# Designing a minibinder against a BD-FAE-like domain

## The site

This site asks one small protein to do two kinds of chemistry at once. An exposed β-strand offers backbone groups that need precisely aligned hydrogen-bond partners, while the surface beside it is largely hydrophobic, with acidic side chains at one side. The target is a bacterial BD-FAE-like domain-containing protein, and the binder has 80 residues.

Target sequence: MSYDIKVEDVEYIRHAGAPLLARLYRPQGTGPFPIMVELHGGAWCRSDRLADKVIHEPLARSGVIVAAPDWRQPPVAPYPASFQDIHYAIRWLKARANDLGSRPDMVGSMGN

Starting binder: DNELYTVYIKEESKDGVRDFTITATGEVGMLFLRKLLQVLVDNNPDPDAIYDIIIHVENRPPIPFKLSKPILEEILKRLQ

Structure prediction before any mutation:
Amino acid sequence: MSYDIKVEDVEYIRHAGAPLLARLYRPQGTGPFPIMVELHGGAWCRSDRLADKVIHEPLARSGVIVAAPDWRQPPVAPYPASFQDIHYAIRWLKARANDLGSRPDMVGSMGN
Amino acid sequence: DNELYTVYIKEESKDGVRDFTITATGEVGMLFLRKLLQVLVDNNPDPDAIYDIIIHVENRPPIPFKLSKPILEEILKRLQ
């Protein structure tokens, strides 16, 4: 089954007035769809349109909500800021899973 | 149903190596694995690509698989 997708950027946290975004690749259709959190470097959610075409969009067309959060990295903030942001992004997505067409127990992650 | 699945994937091809780690609870991890593998084989033109996969379910021994691209494609077709 192949789904149409919508791509949107959403704010998941704000630090000292600076938002951090997550790019969502959302299959359009009857769910529930699992959420895969893509943990692939901090600025990745907007920086590489070829990666969007090769990984994120095909996964979303197959019926997976792909979430690619941005997070703080040095020199902006030292470890453990990146871990804290990633952990918060996952919890944020679980809290909104039903509204996104998923379920809280259908959230997982993928990294390098 | 609450068991943590950790799946390691390595794709080796003439263009190099790509590594992925999937973490999910329950059968969602296996669903992610199937969908990711389908994307990888569809987007890698190297017919000689090799896929090393390790499936680790919490509190169970890890299970390794080493599959050629044609064999992996056949497995994915049968799981459709």

All structures and effects on binding here come from a computational model, and none is measured.

In the starting complex, the binder's second strand pairs with the target's, Thr21 with Gly111 and Thr23 with Ser109. The binder's first helix lies alongside, reaching from target Pro34 and Met106 to target Pro58 and Leu59. Each design edits the baseline, meaning the best design so far. Edits always name binder residues.

## The helix face and the paired strand

Design 1 combines Thr21→Val, Val28→Met and Phe32→Asn. According to the prediction, it binds far worse than the baseline. In the baseline, Thr21 pairs through its backbone, Val28 touches target Met106, and Phe32 covers a patch formed by target Pro34, Ile35, Met36, Val64 and Gly108. The variant cannot be placed reliably, so its contacts are unknown. A small polar amide seems a poor substitute for the ring, but the three edits cannot be separated.

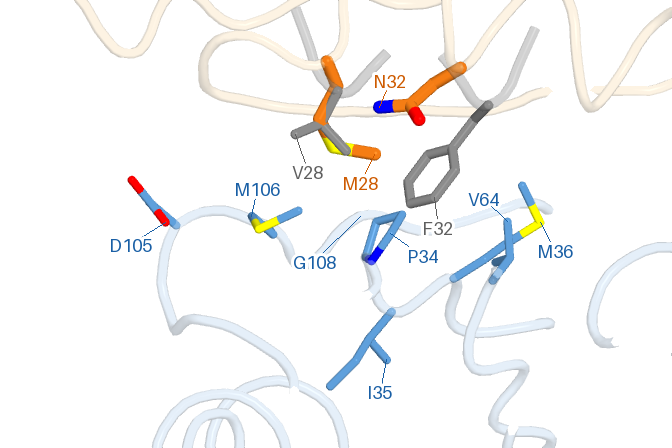
Phe32→Asn and Val28→Met laid onto the baseline pose near target Pro34, Met36, Val64 and Met106, with old side chains gray, new ones orange and target residues blue. Here and below, any dashes link polar atoms that lie close in one sampled model; the text goes by what most predictions agree on, which may be fewer bonds.

For design 2, with Arg18→Ala, Ile22→Thr and Phe32→Glu, the model expects binding to fall steeply. Arg18 only grazes target Val54 and Ile55, whereas Ile22 rests on target Met110. No dependable complex emerges after the edits. Burying a carboxylate in the hydrophobic patch should be costly, and threonine offers Met110 less nonpolar surface, so either could contribute.

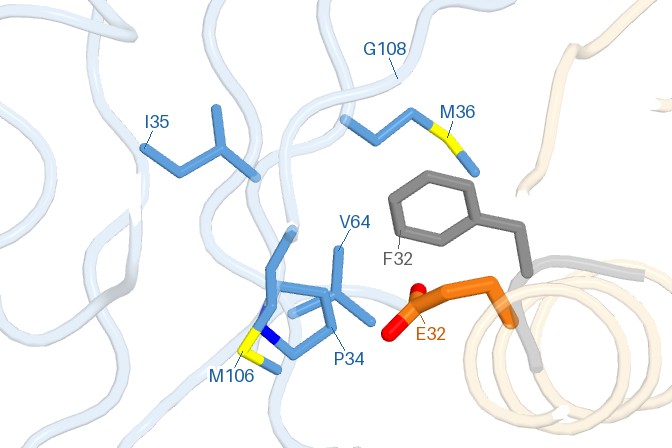
Phe32→Glu laid onto the baseline pose, with target Pro34, Ile35, Met36 and Val64.

Design 3 makes Phe20→Met, Leu31→Pro and Phe32→Tyr, which may render the binder much less potent at binding the target. Phe20 originally lies against target Met110 and Leu31 against target Pro34, and the new arrangement is uncertain. Tyrosine keeps the ring but adds a hydroxyl, while proline removes a backbone hydrogen-bond donor from the helix. The proline alone could explain the result, so this says little about tyrosine.

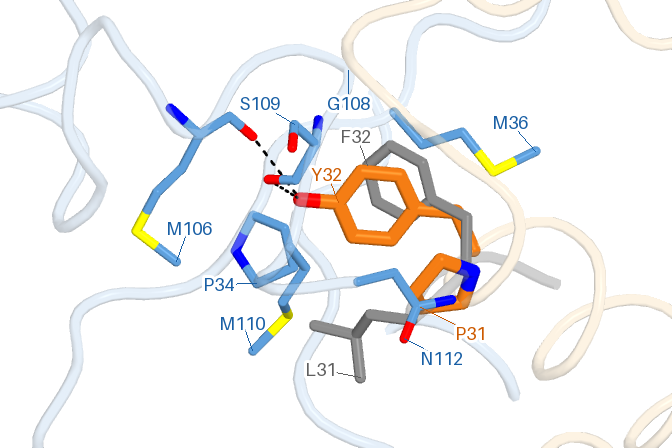
Phe32→Tyr and Leu31→Pro, with target Pro34, Met36, Met106 and Met110.

The edits in design 4 are Phe20→Ile, Val28→Phe and Val39→Leu, and the predicted hold on the target is far looser. Val39 normally sits against target Pro58 and Leu59, but the model finds no convincing position for this variant. All three replacements are hydrophobic, which suggests that shape matters too. The larger side chains at 28 and 39 may crowd the helix away from the target. The starting design remains the baseline.

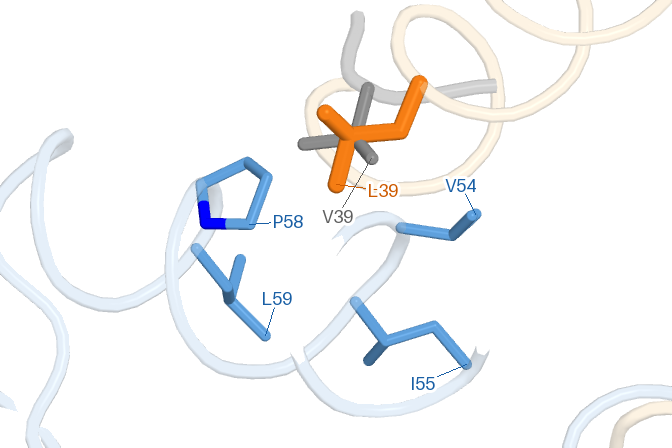
Val39→Leu, with target Val54, Ile55, Pro58 and Leu59.

## Along the binder helix

Design 5 carries only Val28→Ile and is predicted to bind better than the baseline. Valine reaches target Met106, and isoleucine keeps that contact while extending to Pro34. One extra carbon probably fills spare room while preserving the β-branched shape. Farther along the helix, binder Asn43 gains a hydrogen bond to the backbone of target Val54. This design becomes the baseline.

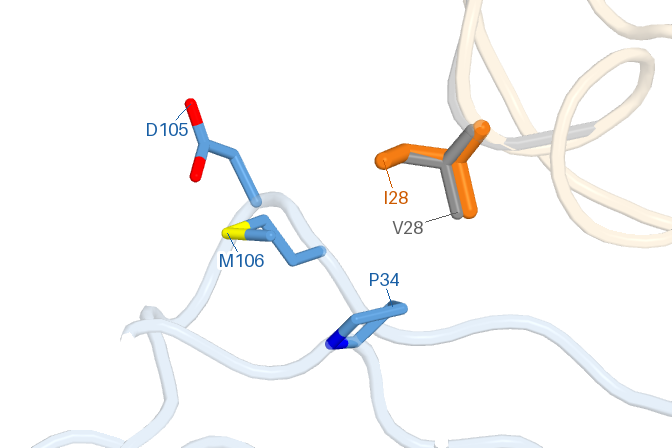
Val28→Ile, with target Pro34, Asp105 and Met106.

With Asn43→Leu in design 6, the model expects binding to rise. Asparagine both touches target Val54 and hydrogen-bonds to its backbone, whereas leucine keeps only the packing. An exposed hydrogen bond competes with water and may be worth less than a nonpolar contact with valine. Leucine also favors a helix more than asparagine does. The edit is carried forward alongside Ile28.

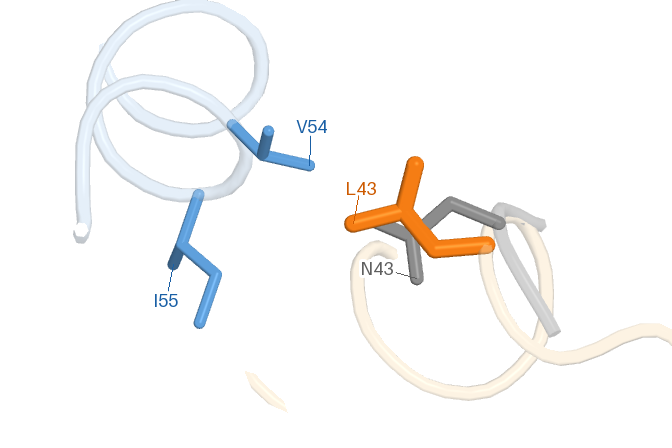
Asn43→Leu, with target Val54 and Ile55.

Design 7, Val39→Asn, may leave the binder far less potent at binding than the baseline. Valine here nestles among target Ile55, Pro58 and Leu59, and with asparagine the model cannot settle on a complex. The two side chains are similar in size, so the likely problem is an amide that must shed water without finding a polar partner. As a single edit, this ties the predicted loss directly to position 39.

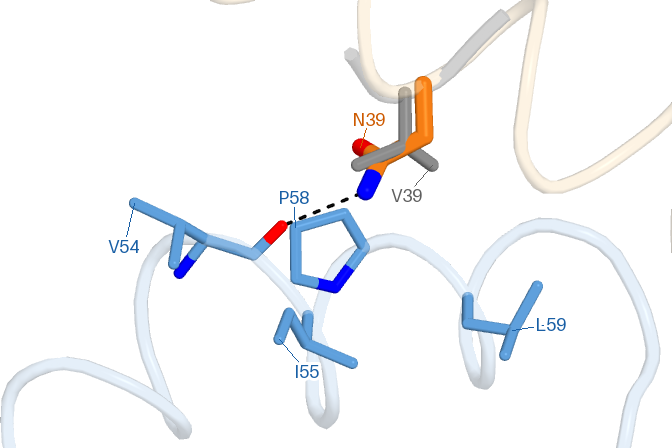
Val39→Asn, with target Val54, Ile55, Pro58 and Leu59.

## The strand edge and its surroundings

Design 8 makes Phe20→Lys, and the computed hold is neither tighter nor looser. Phenylalanine lies against target Ile55 and Met110. Lysine gives up Ile55 but stays on Met110, forms salt bridges with target Glu38 and Asp52, and hydrogen-bonds to target Asn112. Binder Leu31 also loses its packing against target Pro34. The new polar contacts appear to do no more than offset the lost packing and the cost of desolvating charges. The baseline keeps Phe20.

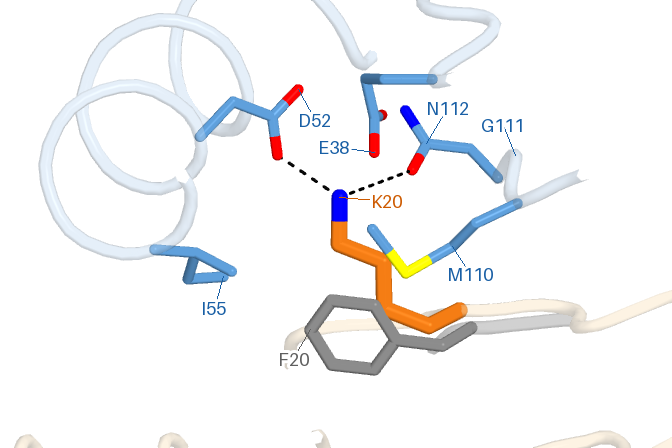
Phe20→Lys, with target Glu38, Asp52, Ile55, Met110 and Asn112.

According to the prediction, design 9, Lys35→Ala, binds about as well as the baseline. Lysine hydrogen-bonds to the backbone of target Ser62 and rests on Ser62 and Val64, while alanine merely brushes these residues and Leu59. The lysine contacts seem to add little, perhaps because fixing a flexible side chain costs about as much as they return. The edit is not kept.

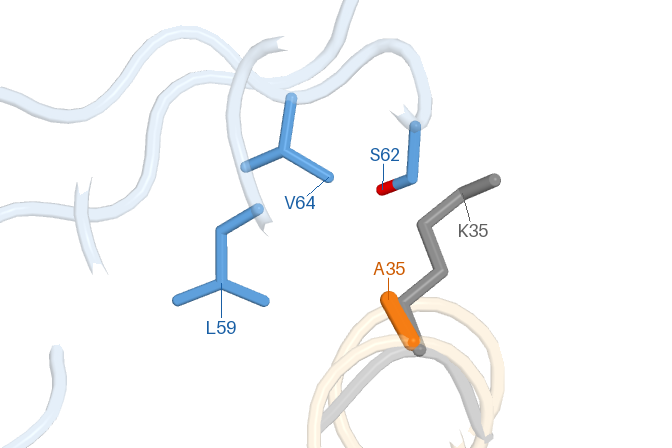
Lys35→Ala, with target Leu59, Ser62 and Val64.

For design 10, which combines Phe20→Leu, Phe32→His and Leu36→Ile, the model expects a sharp fall in binding. Leu20 touches target Gly111 instead of Ile55 and Met110. His32 retains target Pro34 and Met36 but loses Ile35, Val64 and Gly108. Ile36 keeps target Met110 and adds Leu59. Binder Ile28 and Lys35 also lose their packing on target Pro34 and Ser62, respectively. The smaller, more polar ring is a plausible cause, though this design does not isolate it.

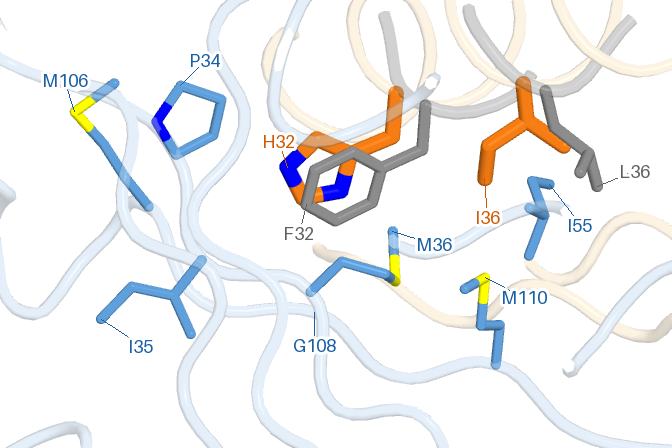
Phe32→His and Leu36→Ile, with target Pro34, Ile35, Met36 and Met110.

Design 11, Thr23→Ser, may leave the binder about equally potent at binding. Both residues make the same backbone hydrogen bond with target Ser109, although binder Leu31 slips away from target Pro34. Because the pairing uses main-chain atoms, threonine's methyl group appears dispensable. The baseline is unchanged.

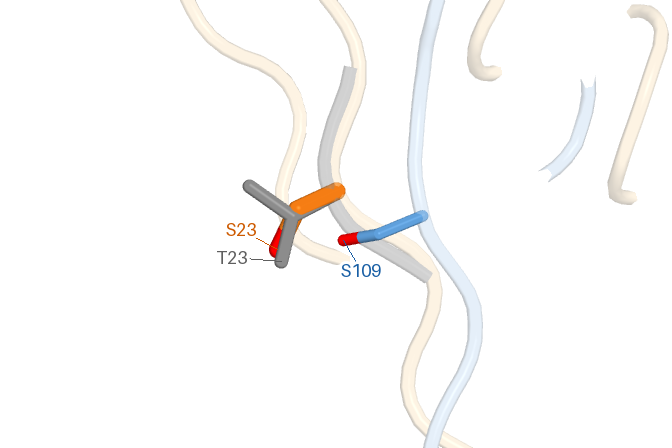
Thr23→Ser, with target Ser109.

Design 12 brings together Glu3→Arg, Ile9→Val and Phe20→Lys, and the predicted hold is tighter. Lys20 again trades the Ile55 contact for salt bridges with target Glu38 and Asp52 and a hydrogen bond to Asn112, while staying on Met110. Position 3, in a loop, and position 9, in the first strand, make no lasting target contact before or after. Since Lys20 alone is neutral, the gain seems to need at least one of the other edits, and the contacts do not explain why. All three enter the baseline.

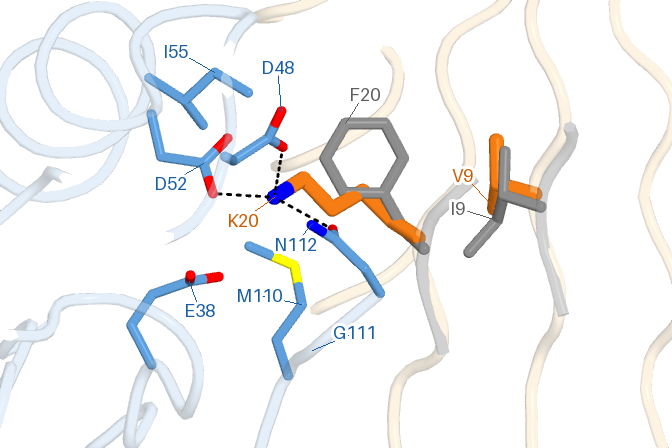
Phe20→Lys and Ile9→Val, with target Glu38, Asp52, Met110 and Asn112.

Design 13, Asp19→Asn, is predicted to bind much like the baseline. Either side chain on this strand only skims target Gly111 and Asn112, so the charge apparently matters little. Binder Leu43 picks up target Ile55 without an evident benefit, and the edit is dropped.

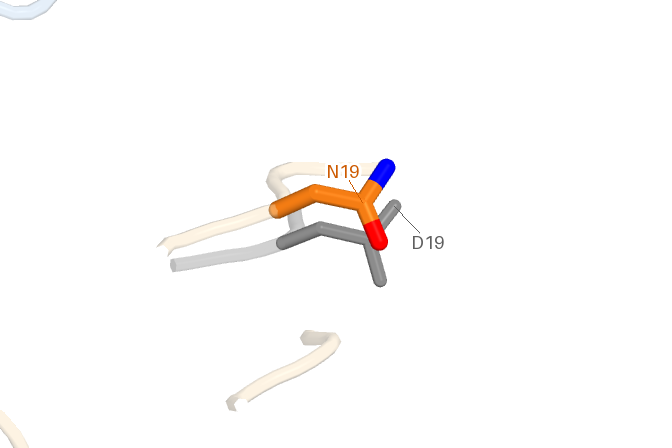
Asp19→Asn, with no target residue close enough to be drawn.

## The loop and the first turns of the helix

For Gly26→Leu in design 14, the model expects binding to fall. Neither residue holds a steady contact with the target. Elsewhere, binder Arg18 leaves target Ile55 as Leu43 reaches it, which does not clearly account for the loss. Glycine can adopt backbone angles unfavorable to leucine, so the edit may strain the loop joining the paired strand to the helix.

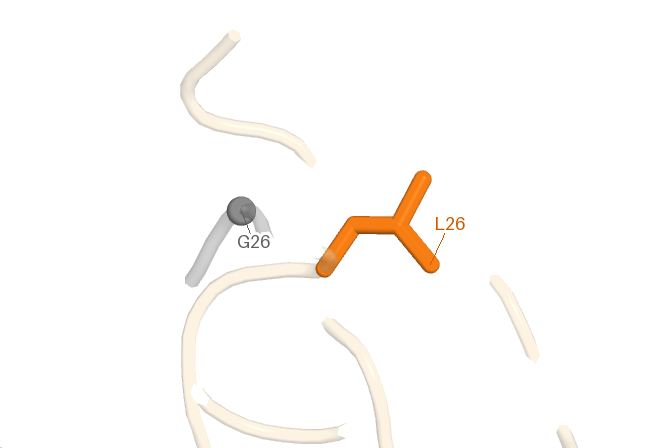
Gly26→Leu, with no target residue near enough to be shown.

Design 15 combines Asp19→Asn, Gly29→Val and Leu31→Ile, which may leave its binding potency about where the baseline's is. Position 19 still skims target Gly111 and Asn112, position 29 has no stable target contact, and position 31 only grazes target Pro34 with either side chain. These peripheral sites appear to tolerate the edits, and none is kept.

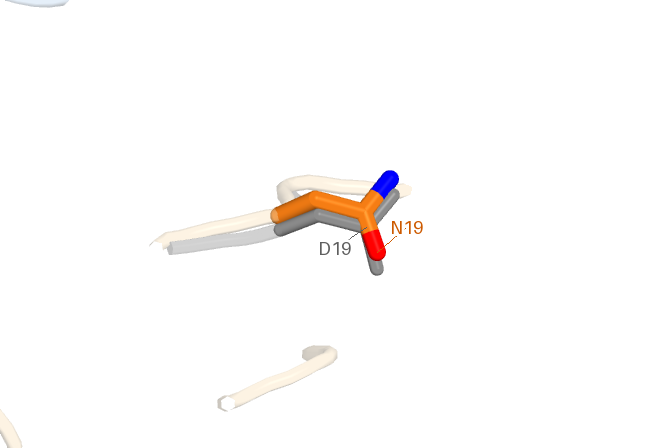
Asp19→Asn, with no target residue within drawing range.

The edit in design 16 is Phe32→Ala, and the modelled hold is looser. Of the patch the ring covers, alanine reaches only target Met36. Binder Lys20 and Leu36 both lose their packing on target Met110, and Ile28 loses target Pro34, although Leu43 gains target Ile55. This single edit suggests that the ring both fills its own patch and seats the neighboring side chains. Phe32 stays.

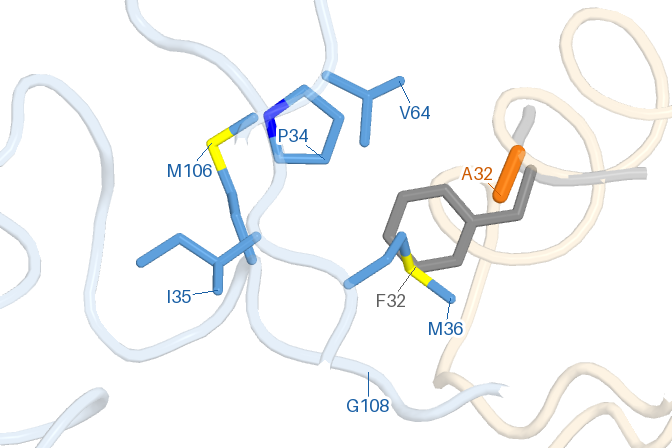
Phe32→Ala, with target Pro34, Ile35, Met36, Val64 and Gly108.

## The complete interface

The best design overall is design 12, which differs from the start by Glu3→Arg, Ile9→Val, Phe20→Lys, Val28→Ile and Asn43→Leu. It is predicted to bind far better than the starting design, and its interface is modelled with confidence.

Final binder: DNRLYTVYVKEESKDGVRDKTITATGEIGMLFLRKLLQVLVDLNPDPDAIYDIIIHVENRPPIPFKLSKPILEEILKRLQ

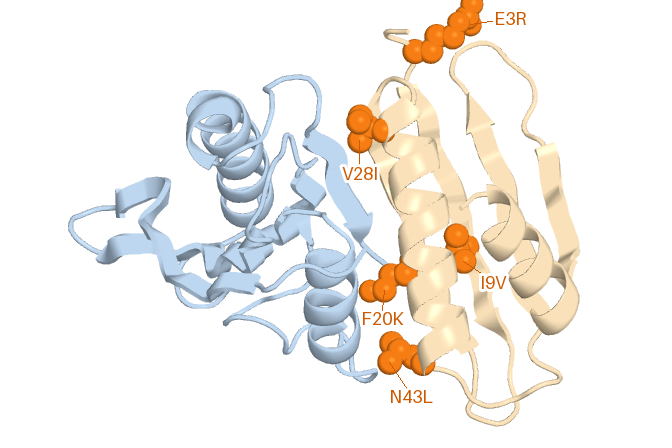
The final complex, with the target pale blue, the binder pale orange and the side chains that differ from the start as orange spheres.

## What this target wants

The predictions favor a strand that pairs with target Ser109 and Gly111, next to a helix with a closely fitted hydrophobic face. On that helix they favor phenylalanine at binder position 32 for the patch around target Met36, and valine at 39 against target Ile55, Pro58 and Leu59. Isoleucine at 28 bridges target Pro34 and Met106, and leucine at 43 covers target Val54. Binder Ile22 and Leu36 supply nonpolar contact with target Met110, though neither is tested alone.

Lysine at binder position 20 complements target Glu38 and Asp52, but its predicted advantage appears only together with Arg3 and Val9. Positions 19, 23 and 35 accept the single replacements tried.

The predictions argue against a polar amide at 39, against removing the ring at 32, and against leucine in place of Gly26. Polar residues at 32, larger ones than Ile28 or Val39, and proline in the helix also warrant caution, although that evidence comes only from designs with several edits.